# Substitutions in a nanobody modelled against a clostridial DUF4111 protein

The target was the DUF4111 domain-containing protein from Clostridium sp. JN-9, or possibly one domain of it.

Target sequence: MVTIDNATYIILNLCRVLAYVQDGLVLSKKEGGEWGLKNIHRKYQGLIKEALVCYTSDQNMIPNASLAVEYCKYMKNNIGL

Starting nanobody (numbered sequentially, not by an antibody scheme): QVQLVESGGGLVQAGGSLRLSCAASGATSDLFAMTWFRQAPGKEREFVAAVQWDGDSTTYLPSVKGRFTISRDNAKNTVYLQMSSLKPEDTAVYYCGGSEGLISRRADKYDYWGQGTQVTVSS

Co-folded model of the target and the binder:
């Protein structure tokens, strides 16, 4: 389960890893989220947008727990973990 | 459950233009993205352009950016590739790939494929 203490970083870092694995891109956390909004299934775009807002405003993210778990499974599957 | 059919290929002189179409049918609500790939003889499929099925995001292979334009007509469940300033190196079979999950430069990430349409650019 993604906790509120680390949700923003987990969400954005998964974008960075996927972009690297599938497309060879080396991205910052902010760039990773932006890449994710363009390349990741639309049902996760709200989650990624919230992570970007929280990251740039230095605020904790309180995500929908079931959506965050689903996102992590989706991303890990596409990364190959 | 999704069928993709490409059309619009043909023989054209260098500098010419073509518009390819990819018509989607079946369970198209499952699509996230449609992507054009191309395959020249003896080479692997190469990413050309992608568009989100119900959004505004587009991505292009750098060597075609500014010459090719991807677009969609949601009423017709069709994605287009307008090709301009064609060069002999653009000669390939062009394939439409559909993804339920993501946009990738890797062909093995796509769930659905059309049969392809031949584009031949003569010098």
């Amino acid at each position: 389960m993604v906790t509120i203490d680390n949700a923003t970083y987990i969400i954005l870092n998964l974008c960075r890893v996927l972009a690297y694995v599938q497309d060879g891109l080396v991205l910052s956390k902010k760039e990773g989220g932006e890449w994710g909004l363009k390349n990741i299934h639309r049902k996760y775009q709200g989650l990624i947008k919230e992570a970007l807002v929280c990251y740039t405003s230095d605020q904790n993210m309180i995500p929908n727990a079931s959506l965050a778990v689903e996102y992590c499974k989706y991303m890990k599957n596409n990364i190959g973990l | 459950q999704v069928q993709l059919v490409e059309s619009g290929g043909g023989l054209v002189q260098a500098g010419g233009s073509l518009r390819l179409s990819c018509a989607a049918s079946g369970a198209t609500s499952d699509l996230f993205a449609m992507t054009w790939f191309r395959q020249a003889p003896g080479k692997e499929r190469e990413f050309v352009a992608a568009v989100q099925w119900d959004g505004d995001s587009t991505t292009y292979l750098p060597s075609v950016k500014g010459r090719f334009t991807i677009s969609r007509d949601n009423a017709k469940n069709t994605v287009y590739l307008q090709m301009s300033s064609l060069k002999p190196e653009d000669t390939a079979v062009y394939y439409c790939g559909g993804s339920e999950g993501l946009i990738s430069r890797r062909a093995d990430k796509y769930d659905y494929w059309g049969q392809g349409t031949q584009v031949t650019v003569s010098s």

All structures and effects were computed by a prediction model, and none was measured in the laboratory.

## Gln52Ile + Ser57Arg

The first mutant carried Gln52Ile + Ser57Arg in CDR2, where Gln52 hydrogen-bonded to the backbone of target Lys38 and Ser57 grazed the same lysine. Computed binding went down, and the starting design remained the current lead. The mutant could not be placed reliably. Isoleucine cannot make a side-chain hydrogen bond, and arginine may have been repelled by the lysine, but neither substitution was tested alone.

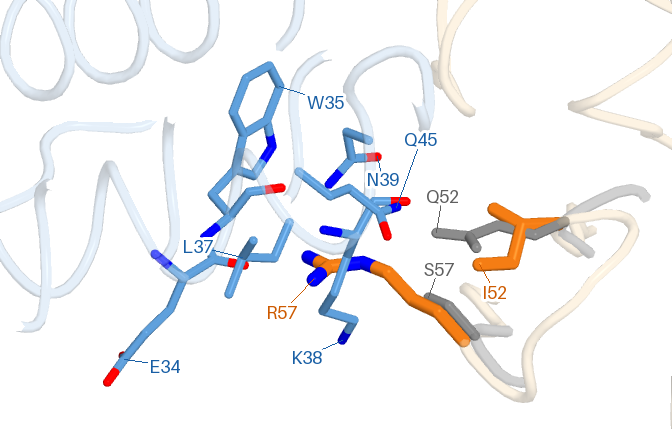
Gln52Ile + Ser57Arg overlaid on the earlier pose near target Leu37, Lys38 and Asn39, with old side chains gray, new ones orange and target residues blue. Each close-up shows one of several predicted models, with close polar atoms joined by dashes; the text counts only contacts that most of the models share.

## Ser104Asp

Ser104, in CDR3, had only marginal contact with target Gln22 and Asp23. Its replacement by aspartate was predicted to be deleterious and was dropped. No dependable pose emerged, plausibly because the substitution put one negative charge beside another.

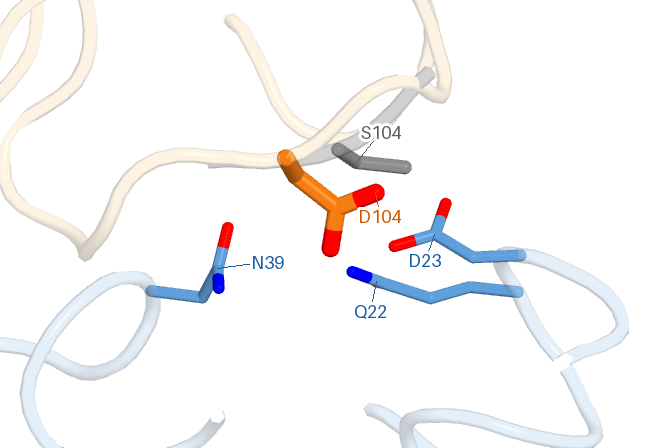
Ser104Asp overlaid on the earlier pose, with target Gln22, Asp23 and Asn39.

## Leu102Ile

Leu102, also in CDR3, rested against target Asn78. With isoleucine there, predicted affinity was much higher, and this mutant became the current lead. Ile102 kept that contact and reached target Leu18, while binder Ser104 gained a hydrogen bond to target Asp23. Isoleucine branches closer to the backbone than leucine does, which probably fitted it to this hydrophobic spot and may have settled the loop.

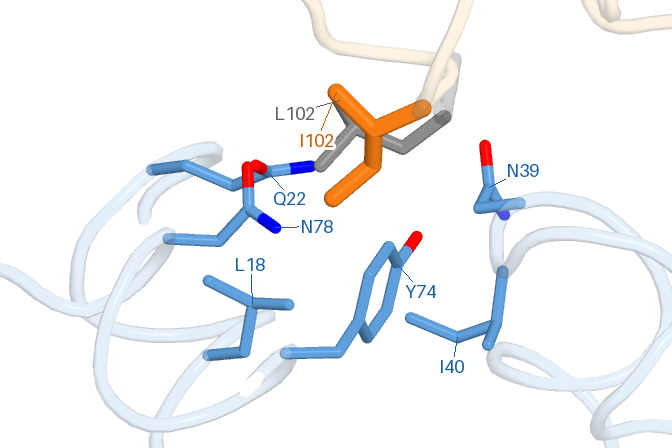
Leu102Ile among target Leu18, Ile40, Tyr74 and Asn78.

## Gly101Asn

The neighbouring Gly101 made a backbone hydrogen bond to target Tyr74. Computed binding went up with Gly101Asn, which was added to the current lead. The asparagine preserved that bond, lay against Tyr74 and hydrogen-bonded to target Asn78. Its short amide side chain seemed well suited to a polar partner that glycine had left unused.

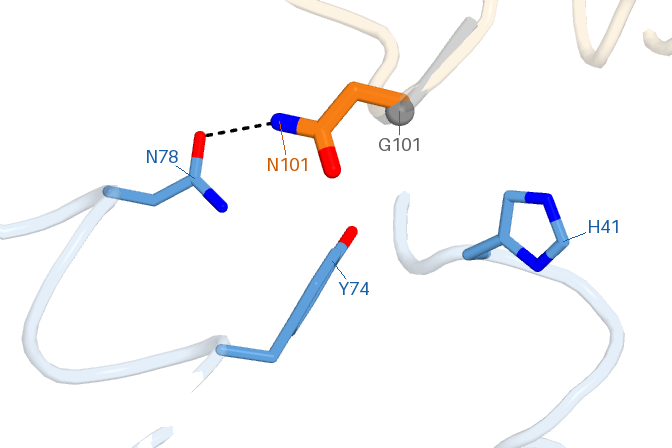
Gly101Asn with target His41, Tyr74 and Asn78.

## Asn101Arg

Arginine was next placed at position 101, where asparagine engaged target Tyr74 and Asn78. Predicted affinity was lower, so Asn101 stayed. Arg101 made both hydrogen bonds but did not pack against Tyr74, and binder Lys109 lost a hydrogen bond to Asn78. The long, positive side chain may have crowded or repelled that lysine.

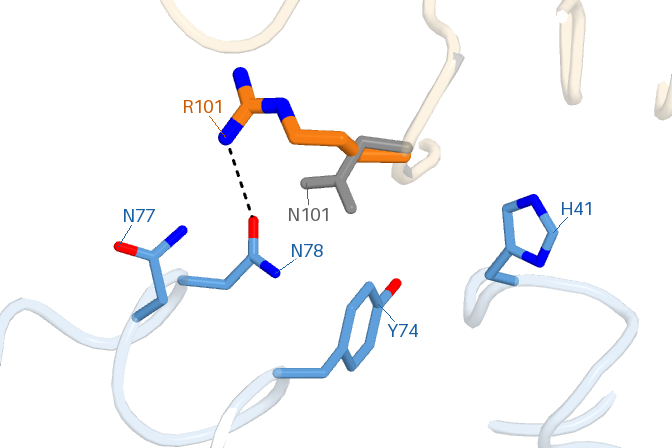
Asn101Arg with target His41, Tyr74, Asn77 and Asn78.

## Ile102Leu

In the current lead, Ile102 touched target Leu18, Ile40 and Asn78. Restoring leucine was predicted to be strongly deleterious, and isoleucine was retained. Leu102 reached only Asn78, losing both hydrophobic partners. Since the two residues are isomers, the preference most likely reflected shape rather than size.

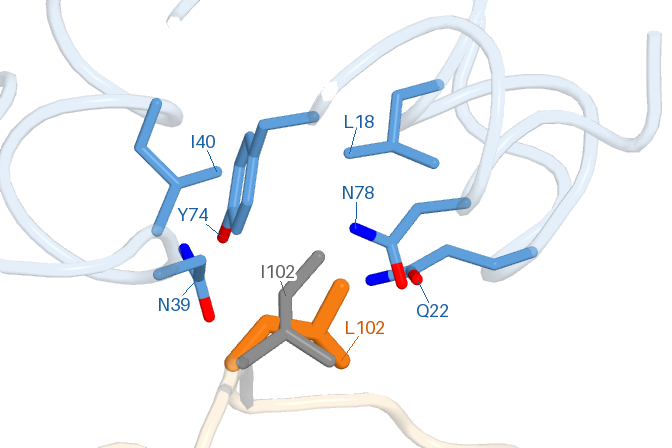
Ile102Leu among target Leu18, Ile40, Tyr74 and Asn78.

## Phe32Trp + Arg105Phe

This mutant combined Phe32Trp in CDR1 with Arg105Phe in CDR3. Phe32 lay along target Asn39, Ile40, His41 and Arg42, while Arg105 leaned on target Asp23 and bonded to it through its own backbone. The pair was predicted to be beneficial, and both entered the current lead.

Trp32 still covered Ile40, His41 and Arg42 and now hydrogen-bonded to the backbone of Asn39, something the indole NH can do and a phenyl ring cannot. Phe105 reproduced the arginine's contacts, suggesting that a positive charge was dispensable there. The new bond offered a plausible explanation, although the gain could not be assigned to either substitution.

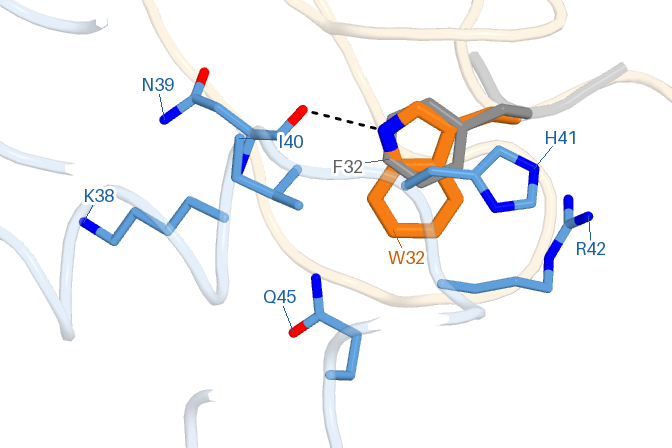
Phe32Trp beside target Asn39, Ile40, His41 and Arg42.

## Asp54Trp + Ser104His

Asp54Trp + Ser104His replaced two residues that faced charged partners: Asp54 in CDR2 packed and formed a salt bridge with target Arg42, and Ser104 hydrogen-bonded to target Asp23. Computed binding went down sharply, and the mutant was discarded. Its position on the target was uncertain. Tryptophan cannot form the salt bridge, and histidine may have been too large for the serine's place; either could have been responsible.

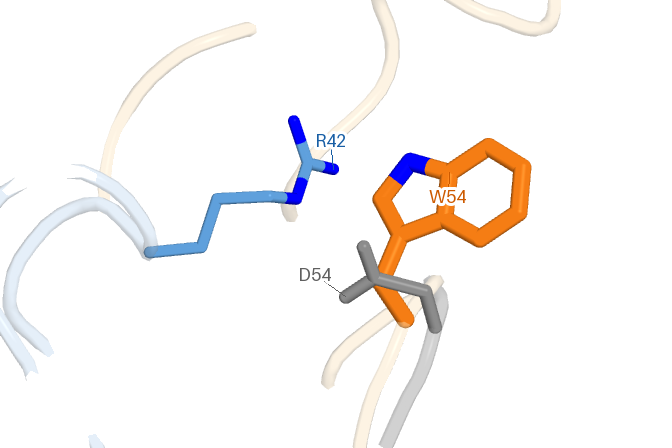
Asp54Trp overlaid on the earlier pose beside target Arg42.

## Ala107Pro

Ala107 in CDR3 had no persistent contact with the target. Proline in its place was predicted to be neutral and was not carried forward. It made no lasting contact either, and the loop apparently tolerated the more constrained backbone.

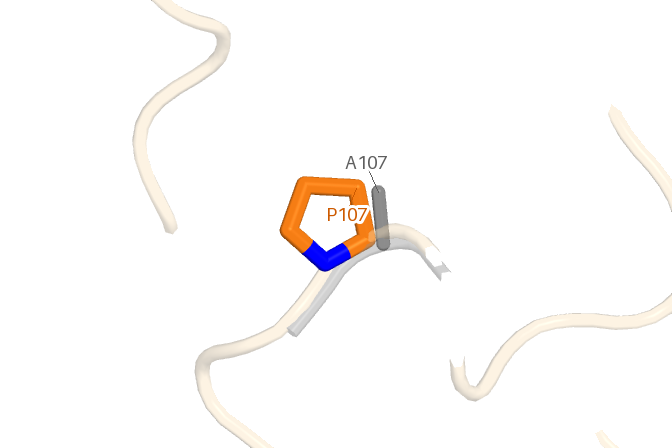
Ala107Pro, with no target residue near enough to be drawn.

## Ser57Phe + Phe105Gly

Before Ser57Phe + Phe105Gly, Ser57 sat against target Lys38, and Phe105 both packed on target Asp23 and made a backbone hydrogen bond to it. The mutant's predicted affinity was much lower, leaving the current lead unchanged.

Phe57 still touched Lys38, whereas Gly105 kept only the backbone bond. Binder Gln52 lost a hydrogen bond to the backbone of target Leu37, binder Asp54 its packing on target Arg42, and binder Ser104 its bond to Asp23. Glycine may have loosened CDR3, or the new ring may have displaced CDR2, and the two possibilities could not be separated.

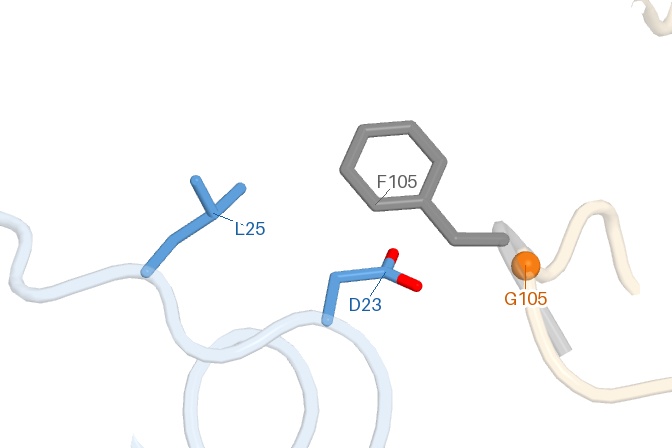
Phe105Gly near target Asp23 and Leu25.

## Asp30Ser

Asp30, in CDR1, did not consistently touch the target. Computed binding was essentially unchanged by Asp30Ser, and the aspartate was kept. Serine likewise found no regular partner, so the charge at this position seemed to matter little.

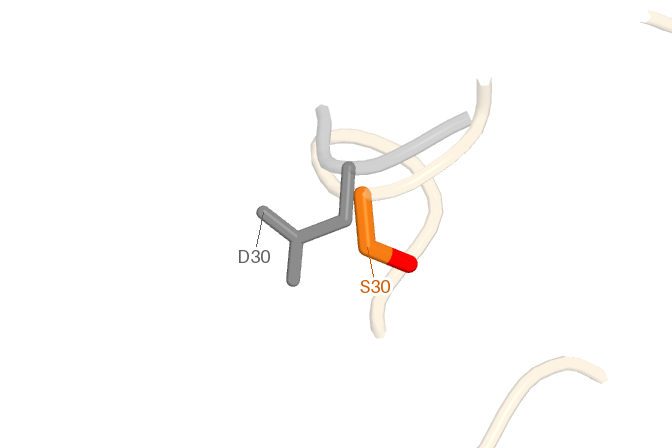
Asp30Ser, with no target residue within drawing range.

## Asn101Tyr

Tyrosine was substituted for Asn101, which held a backbone hydrogen bond to target Tyr74 and a side-chain one to target Asn78. Predicted affinity was far lower, and the substitution was rejected. The model found no convincing arrangement of the complex. Together with the arginine result, this suggested that the site had room for a short polar group but poorly accommodated larger ones.

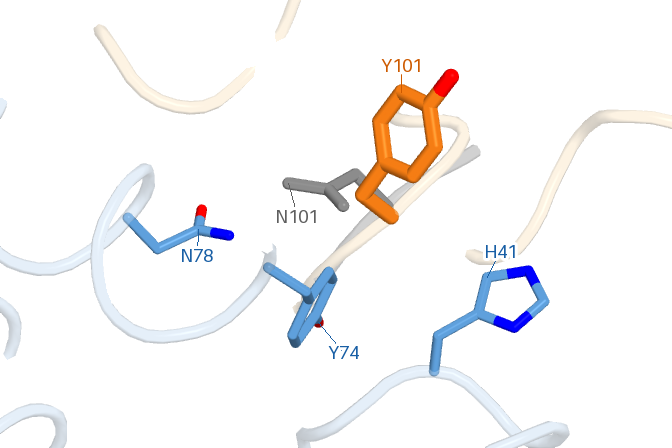
Asn101Tyr with target His41, Tyr74 and Asn78.

## Ile102Thr + Ser104Thr

Ile102Thr + Ser104Thr altered the isoleucine lying against target Leu18 and Asn78 and the serine bonded to target Asp23. The combination was predicted to be highly deleterious and was not adopted. No trustworthy pose was obtained. Threonine shares isoleucine's branching but is smaller and polar, so it may have covered Leu18 poorly. The extra methyl group at 104 could also have interfered.

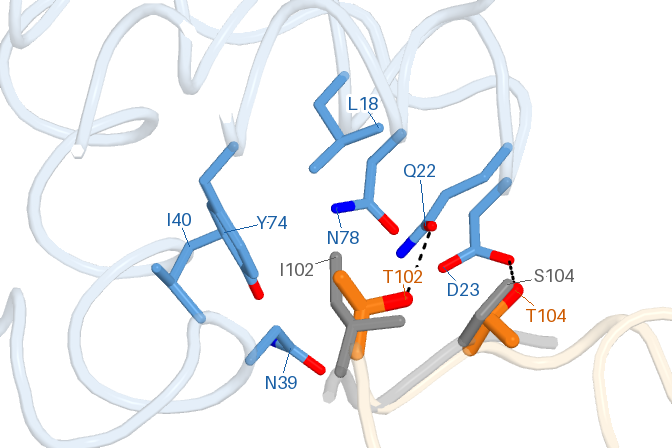
Ile102Thr + Ser104Thr with target Leu18, Gln22, Asp23 and Asn78.

## Leu31Gly

Leu31 in CDR1 engaged the target through a backbone hydrogen bond to its Arg42. On substitution with glycine, computed binding went down steeply, so leucine was retained. Gly31 only brushed Arg42, and the adjacent binder Trp32 lost its bond to target Asn39 and its packing on target Ile40 and His41. Binder Gln52 gained contact with target Lys38, evidently without compensating. The leucine probably helped hold CDR1 in shape, a role that flexible glycine could not fill.

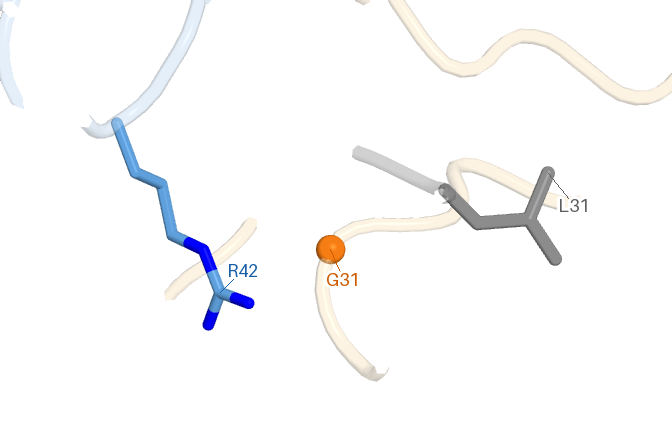
Leu31Gly near target Arg42, with the old binder overlaid on the new pose.

## Ile102Phe

Phenylalanine was introduced at position 102, where isoleucine contacted target Leu18 and Asn78. Predicted affinity was markedly lower, and Ile102 stayed in the current lead. The mutant had no well-defined pose, perhaps because the rigid ring was too large for the site. As with leucine, hydrophobicity alone appeared insufficient.

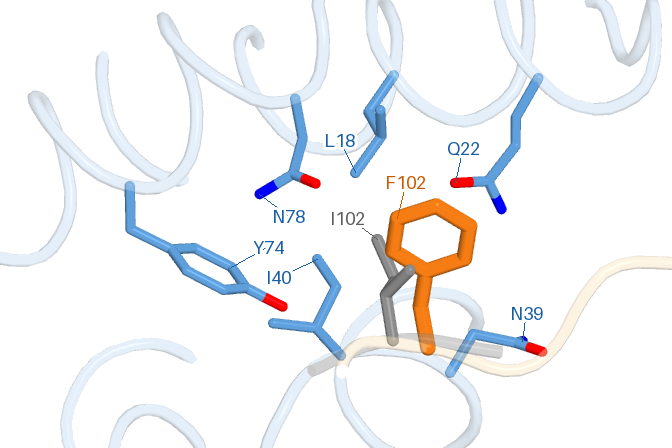
Ile102Phe among target Leu18, Ile40, Tyr74 and Asn78.

## Lys109Val

Lys109 in CDR3 hydrogen-bonded to both the backbone and the side chain of target Asn78. Lys109Val was predicted to be severely deleterious and was set aside. The complex could not be modelled with confidence. Valine has neither the reach nor the amino group of lysine, so it presumably forfeited both bonds.

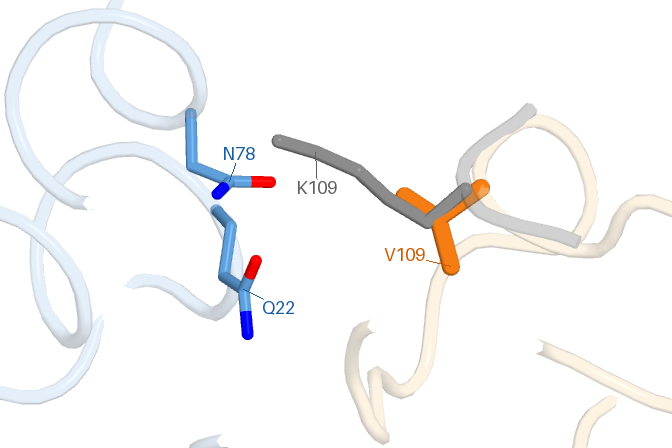
Lys109Val with target Gln22 and Asn78.

## Asn101Leu + Ile103Ser

Asn101Leu + Ile103Ser changed two CDR3 residues. Asn101 bonded to target Tyr74 and Asn78, while Ile103 made backbone hydrogen bonds to target Gln22 and Asn39 and packed against the latter. Computed binding went down substantially, and the current lead stood.

Ser103 kept all of the isoleucine's contacts, but Leu101 retained only the backbone bond to Tyr74. Binder Lys109 also lost a bond to Asn78, and binder Asp54 lost its salt bridge and packing with target Arg42, although binder Gln52 gained contact with target Lys38. Removing the amide at 101 may have disrupted the bonding around Asn78, but a contribution from Ser103 could not be excluded.

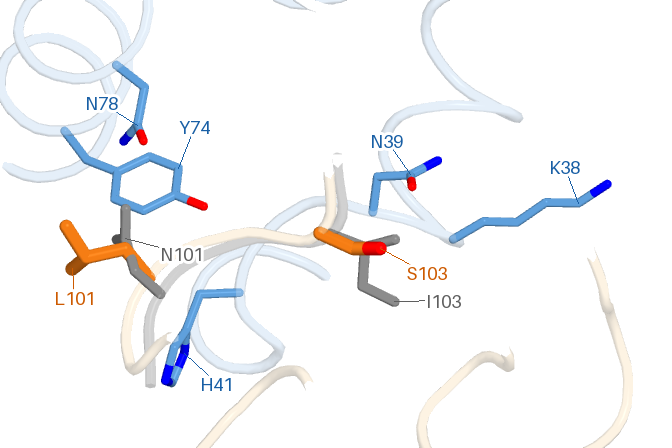
Asn101Leu + Ile103Ser with target Asn39, His41, Tyr74 and Asn78.

## The resulting design and the target's preferences

The best design overall carried Phe32Trp + Gly101Asn + Leu102Ile + Arg105Phe. Its predicted affinity was much higher than that of the starting nanobody, and its interface was modelled with confidence.

Final sequence: QVQLVESGGGLVQAGGSLRLSCAASGATSDLWAMTWFRQAPGKEREFVAAVQWDGDSTTYLPSVKGRFTISRDNAKNTVYLQMSSLKPEDTAVYYCGGSENIISFRADKYDYWGQGTQVTVSS

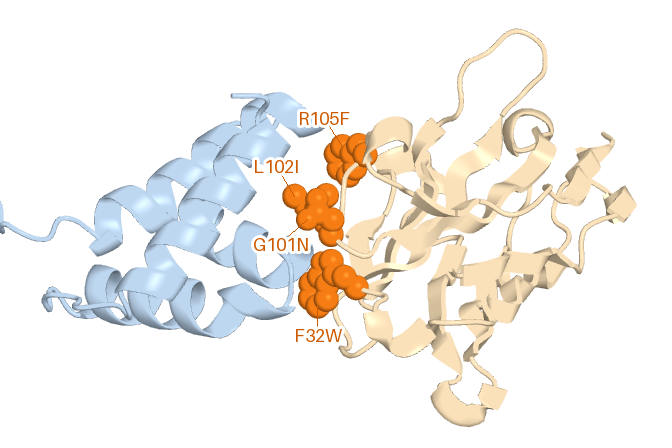
The whole final complex, with the target pale blue, the binder pale orange and the side chains that differ from the start as orange spheres.

In CDR3, the predictions favored isoleucine at binder position 102, against target Leu18, and a short amide at 101, which joined binder Lys109 in hydrogen-bonding to target Asn78. Binder residues 103 and 105 anchored the loop by backbone bonds to target Gln22, Asn39 and Asp23. Beside Asp23, a small, uncharged serine suited position 104, and either arginine or phenylalanine supplied packing at 105. Binder Arg106, which rested on target Gln22, was never varied.

In CDR1 and CDR2, the favored arrangement placed an aromatic residue at 32 along target residues 39 to 42, with Leu31 apparently supporting it; tryptophan there added a hydrogen bond, though its benefit was not isolated. It also retained Gln52 bonded to the backbone of target Leu37 and Lys38, a small Ser57 beside that lysine, and an acidic Asp54 opposite target Arg42. These three binder residues were changed only in double mutants, so their individual importance remained uncertain. Binder positions 30 and 107 tolerated the one substitution each received.

The predictions argued against large side chains at binder position 101, leucine or phenylalanine at 102, a negative charge at 104, glycine at 31, and replacing the lysine at 109 with a short nonpolar residue.